# Mutating a minibinder against stage V sporulation protein S

The target was stage V sporulation protein S from Chloroflexota, possibly a single domain of it. The binding site spanned helices, neighbouring strands and loops, combining hydrophobic side chains with polar and charged ones.

Target sequence: MNVIKVASHSRPYKVAGAIAGVFREHRRAEIQVIGAGAVNQAVKALIIARSYLLEDGYTPVVIPLFVDIEIHGRVRTAIRFVVLDASDTEAIQHVPLHMELPPEPGTESDGGEEDSSETEENTSSE

Starting binder, 88 residues: SSDDDDDDDDEDEEKDARLIRLMREIMEDQQRVIRRLRRRRRGGGDDDDDDAAIIARFSASFFDRLYERLAENGFVDDDLDDLLADHH

A model of the two together, with the target as the first chain:
Amino acid sequence: MNVIKVASHSRPYKVAGAIAGVFREHRRAEIQVIGAGAVNQAVKALIIARSYLLEDGYTPVVIPLFVDIEIHGRVRTAIRFVVLDASDTEAIQHVPLHMELPPEPGTESDGGEEDSSETEENTSSE
Amino acid sequence: SSDDDDDDDDEDEEKDARLIRLMREIMEDQQRVIRRLRRRRRGGGDDDDDDAAIIARFSASFFDRLYERLAENGFVDDDLDDLLADHH
Repeated sequence: MNVIKVASHSRPYKVAGAIAGVFREHRRAEIQVIGAGAVNQAVKALIIARSYLLEDGYTPVVIPLFVDIEIHGRVRTAIRFVVLDASDTEAIQHVPLHMELPPEPGTESDGGEEDSSETEENTSSE
Repeated sequence: SSDDDDDDDDEDEEKDARLIRLMREIMEDQQRVIRRLRRRRRGGGDDDDDDAAIIARFSASFFDRLYERLAENGFVDDDLDDLLADHH
């Protein structure tokens, strides 16, 4: 499942398009932010994406949760927003209120994440 | 603790901590409302589908309330109307 990482300088309307695209494909989108600047952009993007999804006939629900992650030996608290359709009650009831992600073994020095997880893998063949 | 300017590097961390505290307060209110709604409708039991439906209905208005609380506390800018107008 692709998680959309939002930064403090991300453009809300572009992030909103990505949210709607992922939701349309998977009926679920997850957005993760660390820090107040990123929250600003993500919340704006979510409101815009909600408008897109309403126009498409969906009933989007946005559920926030905390994610504790370890970066460079320090625990950071991220916020994740899960976007689901209101009719998907099974998925909604499985969203936790808080999760802890394990640190990656041999944590990288810069801890940067690449977009390598968005490759157009075999999933295009279903 | 106020010896040097060790507080200068903590300003962003302090803002982030205040954000997390505010988010926790808002989400705790969400949980309290959800528990109250479940009691009024059922009076108890294992109603997994009902819990999701209650959460979904509350979440439809909860996100607007979350946005308002964040904007009131300076975490979200008040340019939402401009953003929506540009895309509608």

All structures and outcomes here were computed from models of the interface, not measured. Each trial mutated the best binder so far.

## Trial 1: A56S+D77Q+L80K

Next to the starting design, this variant was predicted to bind about equally well, and it was not kept. Binder loop residue Gln77 retained a backbone hydrogen bond to target Asn40 but lost the aspartate's salt bridge to Lys44. Binder Ser56 and Lys80 gave up packing on target Ala86 and Ile47, respectively. New contacts elsewhere may have compensated.

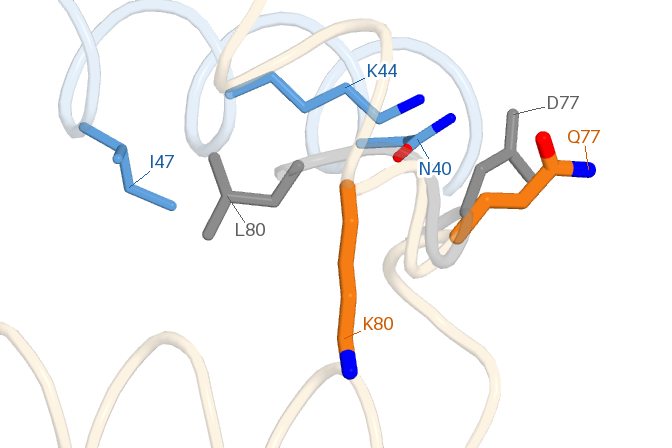
D77Q+L80K near target Asn40, Lys44 and Ile47, with old side chains gray, new ones orange and target residues blue. Only one of the repeated predictions is pictured each time, with dashes for its possible hydrogen bonds; the text goes by what most predictions agree on, which may be fewer bonds.

## Trial 2: A52G+L80I

Under A52G+L80I, predicted affinity held steady, so the starting design stayed. Without its methyl group, binder position 52 in helix 2 only grazed target Thr89. Ile80 in binder helix 3 remained hydrophobic, keeping target Ile47 and adding Lys44.

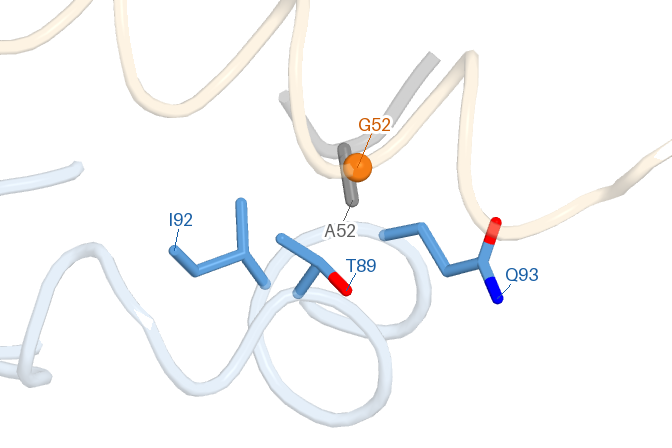
A52G beside target Thr89, Ile92 and Gln93.

## Trial 3: D9S+L19M+F62M

These mutations were predicted to enhance affinity and were carried forward. In binder helix 1, Met19 kept leucine's contacts with target Ala36, Val39 and Ile79 and added Gly35. Binder Met62 reached target Val62 as well as Pro64, while position 9 still had no steady contact. Flexible methionines may have fitted the surface better, though neither was tested alone.

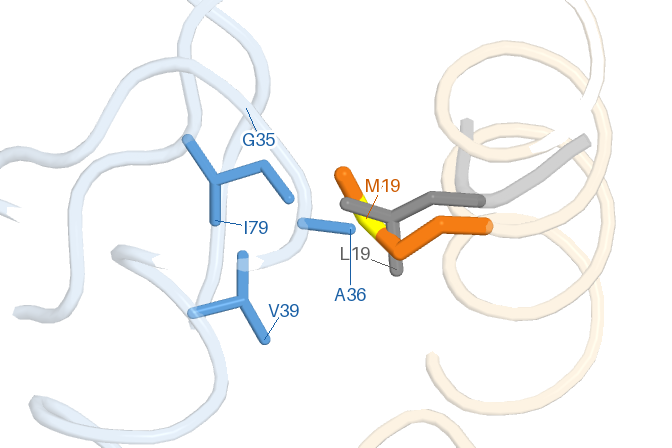
L19M among target Gly35, Ala36, Val39 and Ile79.

## Trial 4: D64R+L84F

The binder bearing D64R+L84F was modelled to stick about as well as the best design so far, and was not adopted. Binder Arg64 lost the salt bridge to target Arg50, unsurprisingly for like charges. In a shifted pose, binder position 84 traded target Ile47 for Arg50.

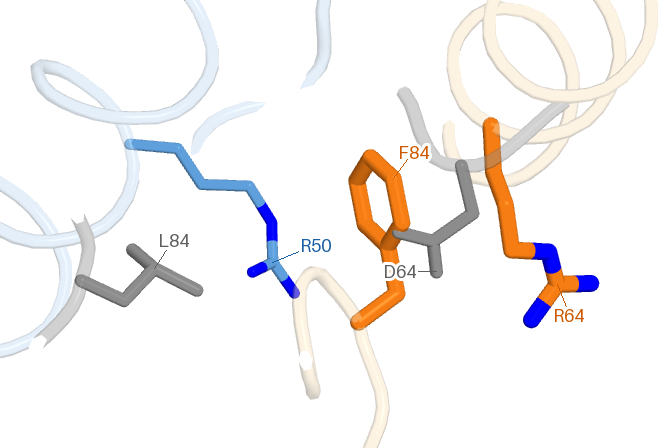
L84F+D64R near target Arg50, with the old binder laid onto the new pose.

## Trial 5: Q30S+F75L

For this variant, predicted binding deteriorated, and it was dropped. Binder Gln30 had hydrogen-bonded to the backbone of target Val62 and packed against Ile63; serine was probably too short for either. Binder position 75 only brushed target Ala36 and Asn40, before and after.

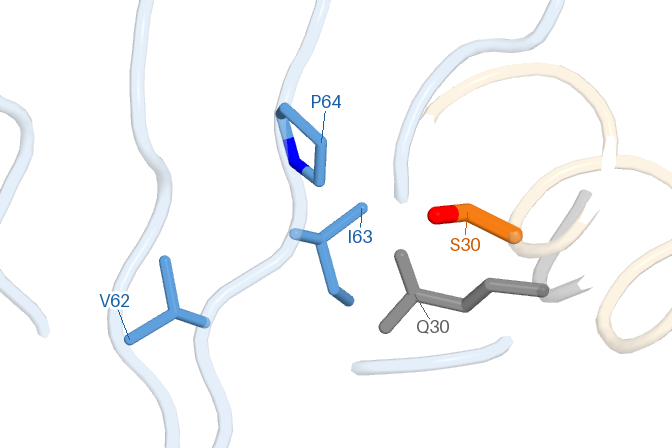
Q30S beside target Val62, Ile63 and Pro64.

## Trial 6: D16L+M27T

Given D16L+M27T, the model expected greatly diminished binding, so neither was kept. Leucine at binder position 16 could not make aspartate's hydrogen bond to the backbone of target Ala36. Binder Met27 had lain across target Pro64, Leu65 and Phe66; the shorter threonine kept only Pro64 of these and picked up Leu97.

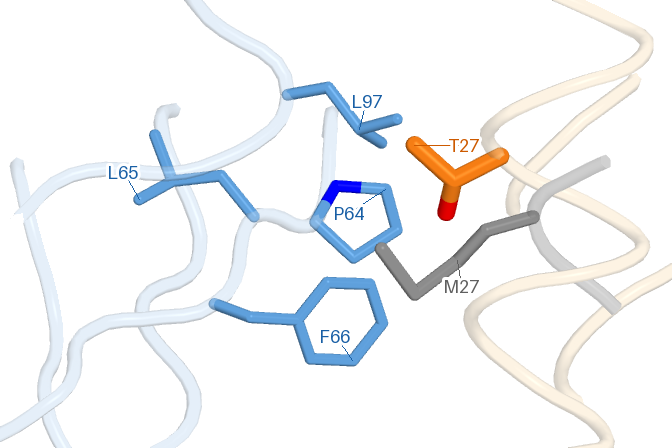
M27T with target Pro64, Leu65, Phe66 and Leu97.

## Trial 7: M19Q+L66A+L83V

Next to the best design so far, this variant was predicted to bind far worse and was discarded. No reliable pose emerged. Binder position 19 turned polar at a hydrophobic patch, while binder Leu66 (against target Val43 and Phe81) and Leu83 (against target Tyr13 and Lys44) both shrank, plausibly weakening packing from every helix.

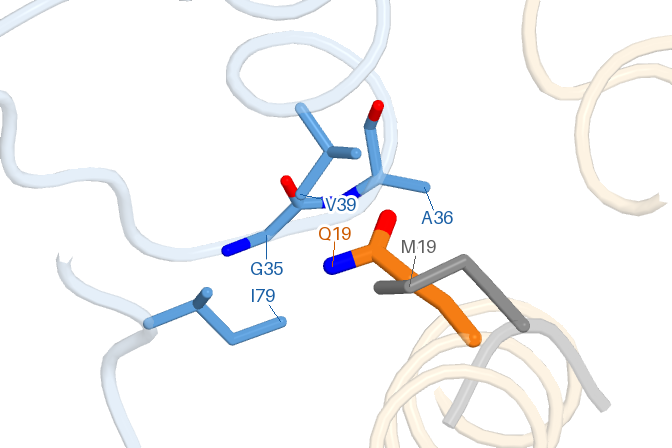
M19Q with target Gly35, Ala36, Val39 and Ile79.

## Trial 8: R24M+M27F+L80F

Under these mutations, computed affinity fell sharply, and they were set aside. Binder Met24 added target Ile79, binder Phe27 traded target Leu65 for Ile79 and Phe81, and binder Phe80 added target Lys44 and Ile48. However, the pose shifted and binder Met19 lost target Gly35 and Ile79, suggesting that the added bulk displaced existing packing.

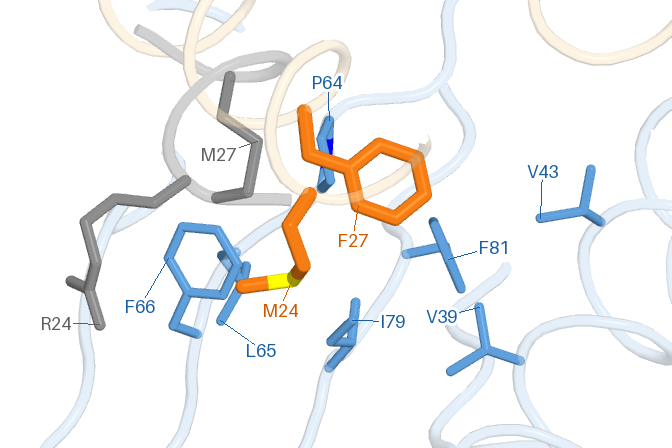
M27F+R24M near target Pro64, Phe66, Ile79 and Phe81.

## Trial 9: D16S+R38K+D77I

This set was predicted to reduce affinity greatly and was not kept. Binder Ser16 lost the hydrogen bond to target Ala36, and binder Lys38 lacked arginine's bonds to the backbone of target Gln93 and Val95. Binder Ile77 still touched target Lys44, but without the salt bridge or the bonds to Asn40. The combined polar losses probably mattered.

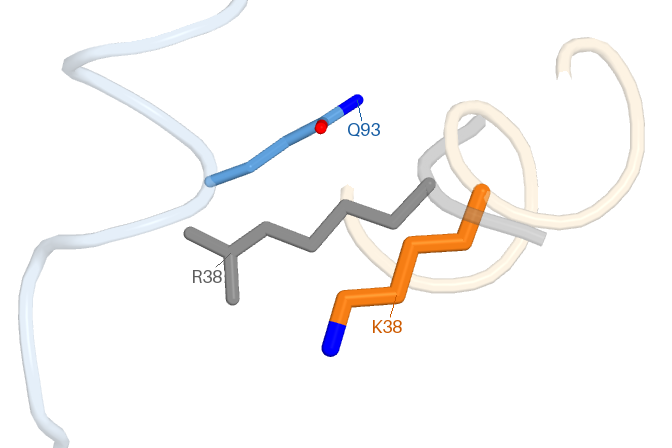
R38K near target Gln93, with the old binder laid onto the new pose.

## Trial 10: R35Y+F75L+L83P

The binder bearing these mutations was modelled to stick far less well than the best design so far, which stood. Binder Pro83 lost leucine's contacts with target Tyr13 and Lys44, perhaps by distorting helix 3, and the pose moved. Binder Tyr35 loosened from target Leu97, while binder position 75 stayed marginal.

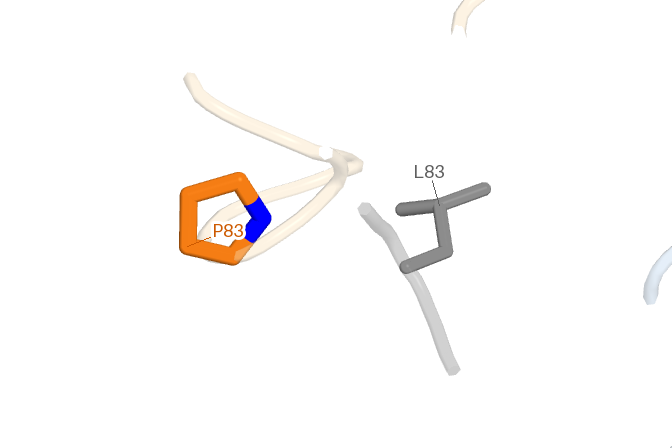
L83P, with the old binder laid onto the new pose and no target residue near enough to draw.

## Trial 11: L37V+L66Q

For L37V+L66Q, predicted binding deteriorated badly, and the pair was dropped. Binder Leu66 in helix 2 had rested on target Val43 and Phe81, greasy neighbours that offer little to a glutamine amide. Gln66 hardly engaged the target, and the shorter binder Val37 withdrew from target Gln93.

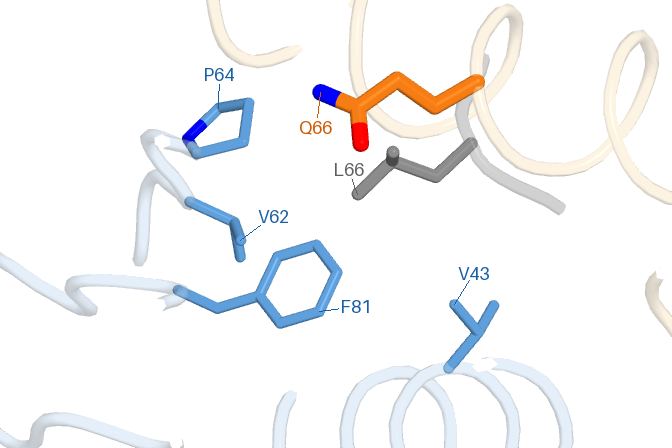
L66Q with target Val43, Val62, Pro64 and Phe81.

## Trial 12: S59H+F63Y

Given S59H+F63Y, the model expected improved binding, and both were carried forward. In binder helix 2, His59 lost a backbone hydrogen bond to target Val62 but extended its packing from Val61 to Ile63 and Ile92. Binder Tyr63 kept phenylalanine's seat against target Leu46, Arg50, Pro60, Val61 and Val62. The histidine's reach may have helped, but the two mutations were not separated.

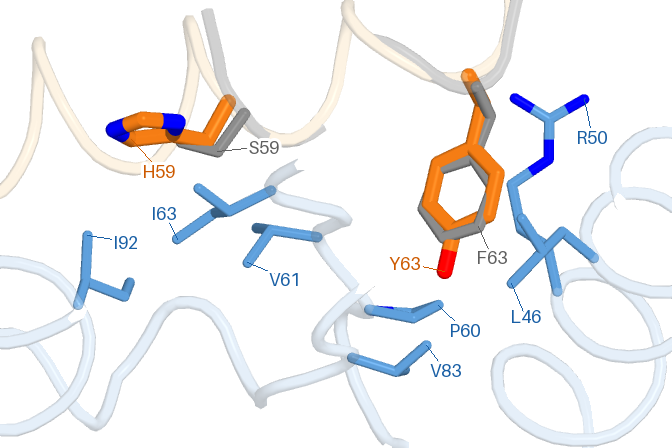
F63Y+S59H near target Leu46, Arg50, Val61, Ile63 and Ile92.

## Trial 13: L70F+F75Y+D77F

Next to the new best design, this variant was predicted to bind much worse and was discarded. Binder Phe70 gained packing on target Val39 and Val43. In the binder's loop, though, Tyr75 left target Ala36, and Phe77 lost the polar links to target Asn40 and Lys44.

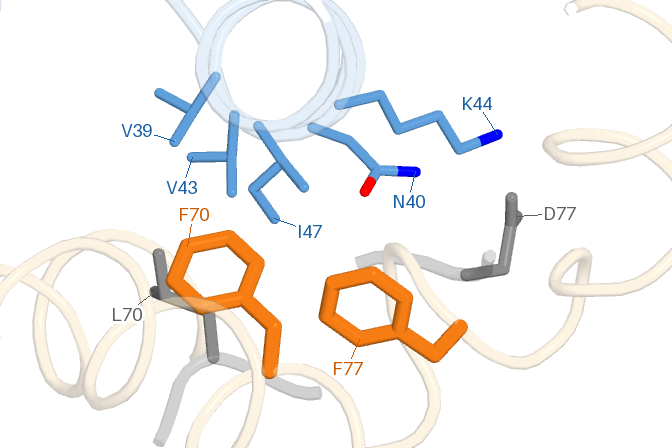
D77F+L70F near target Val39, Asn40, Val43 and Lys44.

## Trial 14: Y63W+D64S+F75G

Under these mutations, predicted affinity dropped steeply, and none was kept. The complex could not be modelled with confidence. Tryptophan may have been too large for binder Tyr63's seat, but the other mutations also removed the groups that had met target Arg50 and Ala36.

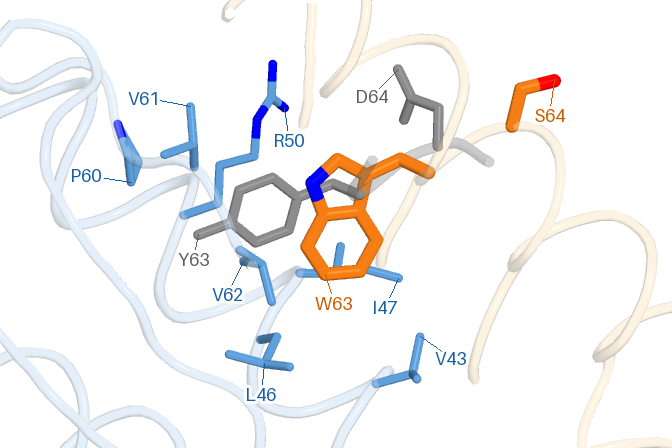
Y63W+D64S with target Leu46, Ile47, Arg50 and Val62.

## Trial 15: A52V+H59F+L70I

This combination was predicted to reduce affinity greatly and was set aside. Binder Phe59 kept target Val61 and Ile63 but lost Ile92. Binder Val52 moved from target Thr89 to Ala86 and Ser87, and binder Ile70 settled on target Val43. Binder Met19 again lost target Gly35 and Ile79, hinting at poorer seating overall.

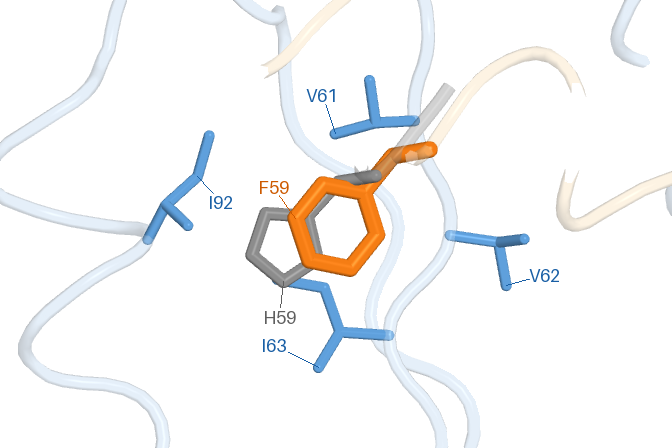
H59F beside target Val61, Ile63 and Ile92.

## Trial 16: D51F+S61R

The binder bearing D51F+S61R was modelled to stick less well than the best design so far, and was dropped. Neither helix 2 position had held a steady contact, and afterwards binder Phe51 merely skimmed target Gln93. The contacts did not explain the decline.

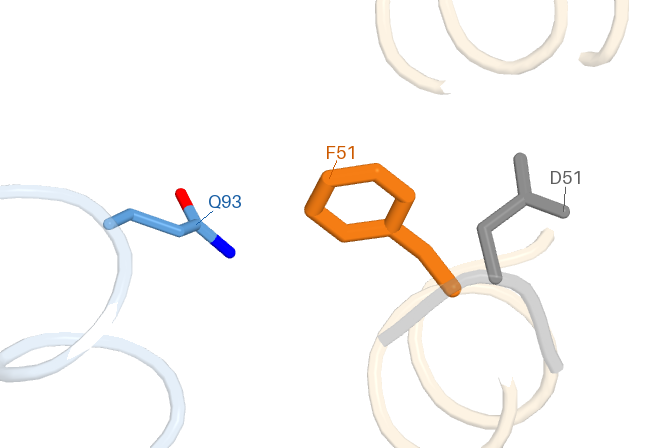
D51F near target Gln93.

## Trial 17: I20A+Y63E+F75L

For this variant, predicted binding deteriorated severely, and it was not kept. There was no trustworthy pose. Binder Ile20 had packed against target Phe66, Thr77 and Ile79, which alanine would struggle to reach. Binder Glu63 put a charge where the ring had met a largely hydrophobic surface, and binder Phe75 lost the ring that had touched target Ala36.

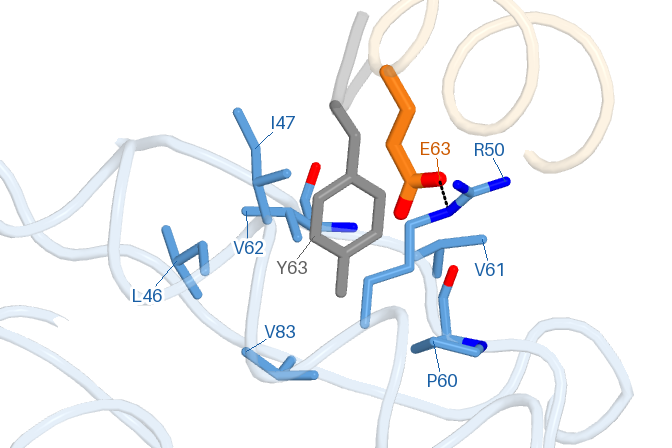
Y63E with target Leu46, Arg50, Pro60, Val61 and Val62.

## Trial 18: D64T+D78A

Given D64T+D78A, the model expected improved binding, and both were carried forward. Binder Thr64 packed against target Arg50 in place of the salt bridge, and binder Ala78 met target Lys44 more closely than aspartate had. Binder Tyr63 also gained a hydrogen bond to the backbone of target Leu46, although binder Met62 lost its contacts. The nonpolar stems of arginine and lysine may have offered useful packing.

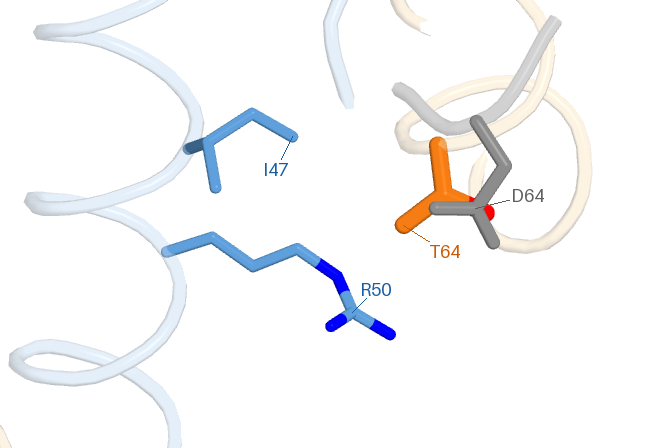
D64T beside target Ile47 and Arg50.

## Trial 19: I34L+L70M+L83I

Next to the best design so far, this variant was predicted to bind far worse and was discarded. Binder Leu34 gained target Ile92, binder Met70 packed on target Asn40 and Val43, and binder Ile83 kept target Lys44, Ile47 and Ile48. The likelier trouble was indirect, as binder Lys15 and Met19 loosened around target Gly35, Ala36 and Ile79.

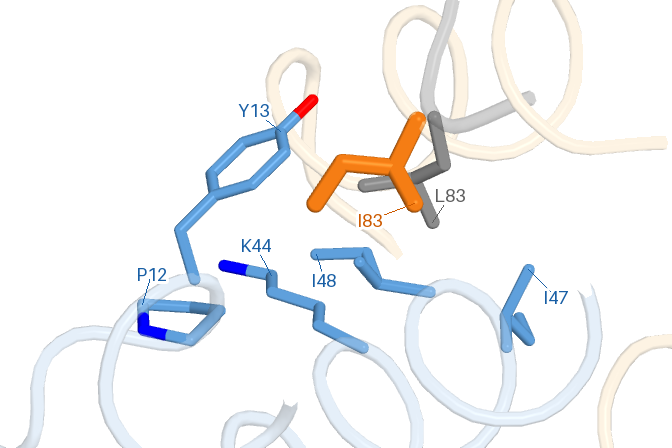
L83I with target Tyr13, Lys44, Ile47 and Ile48.

## What the predictions favor

The best design overall came from trial 18 and carried D9S+L19M+S59H+F62M+F63Y+D64T+D78A. Its interface was modelled confidently, and it was predicted to bind far better than the start.

Final sequence: SSDDDDDDSDEDEEKDARMIRLMREIMEDQQRVIRRLRRRRRGGGDDDDDDAAIIARFHASMYTRLYERLAENGFVDADLDDLLADHH

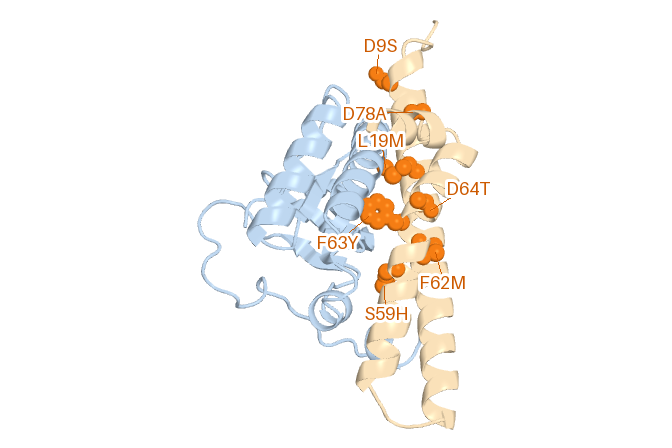
The final complex, with the target pale blue, the binder pale orange and side chains that differ from the start as orange spheres.

Mutations always came in groups, so preferences at single positions remain inferences. The predictions favored a hydrophobic, non-aromatic face on binder helix 1, with Met19, Ile20, Met23 and Met27 covering the target from Ala36 to Pro64, Phe66 and Ile79. On binder helix 2 they favored His59 against target Val61 and Ile63, Tyr63 beside target Leu46 and Arg50, and Leu66 against target Phe81. Binder Leu83 suited target Lys44, Ile47 and Ile48.

Among polar contacts, the predictions favored binder Asp16 at the backbone of target Ala36 and binder Asp77 at target Asn40 and Lys44, although glutamine was tolerated at 77. The salt bridge to target Arg50 appeared dispensable, and small uncharged residues served well at binder positions 64 and 78.

The predictions argued against polar or smaller replacements at binder positions 19, 20, 27 and 66, tryptophan or glutamate at 63, and hydrophobic residues at 77. Every variant that replaced binder Leu70, Phe75 or Leu83 also fared worse. Extra local packing was a poor bargain when binder Met19 lost part of its hold on the target.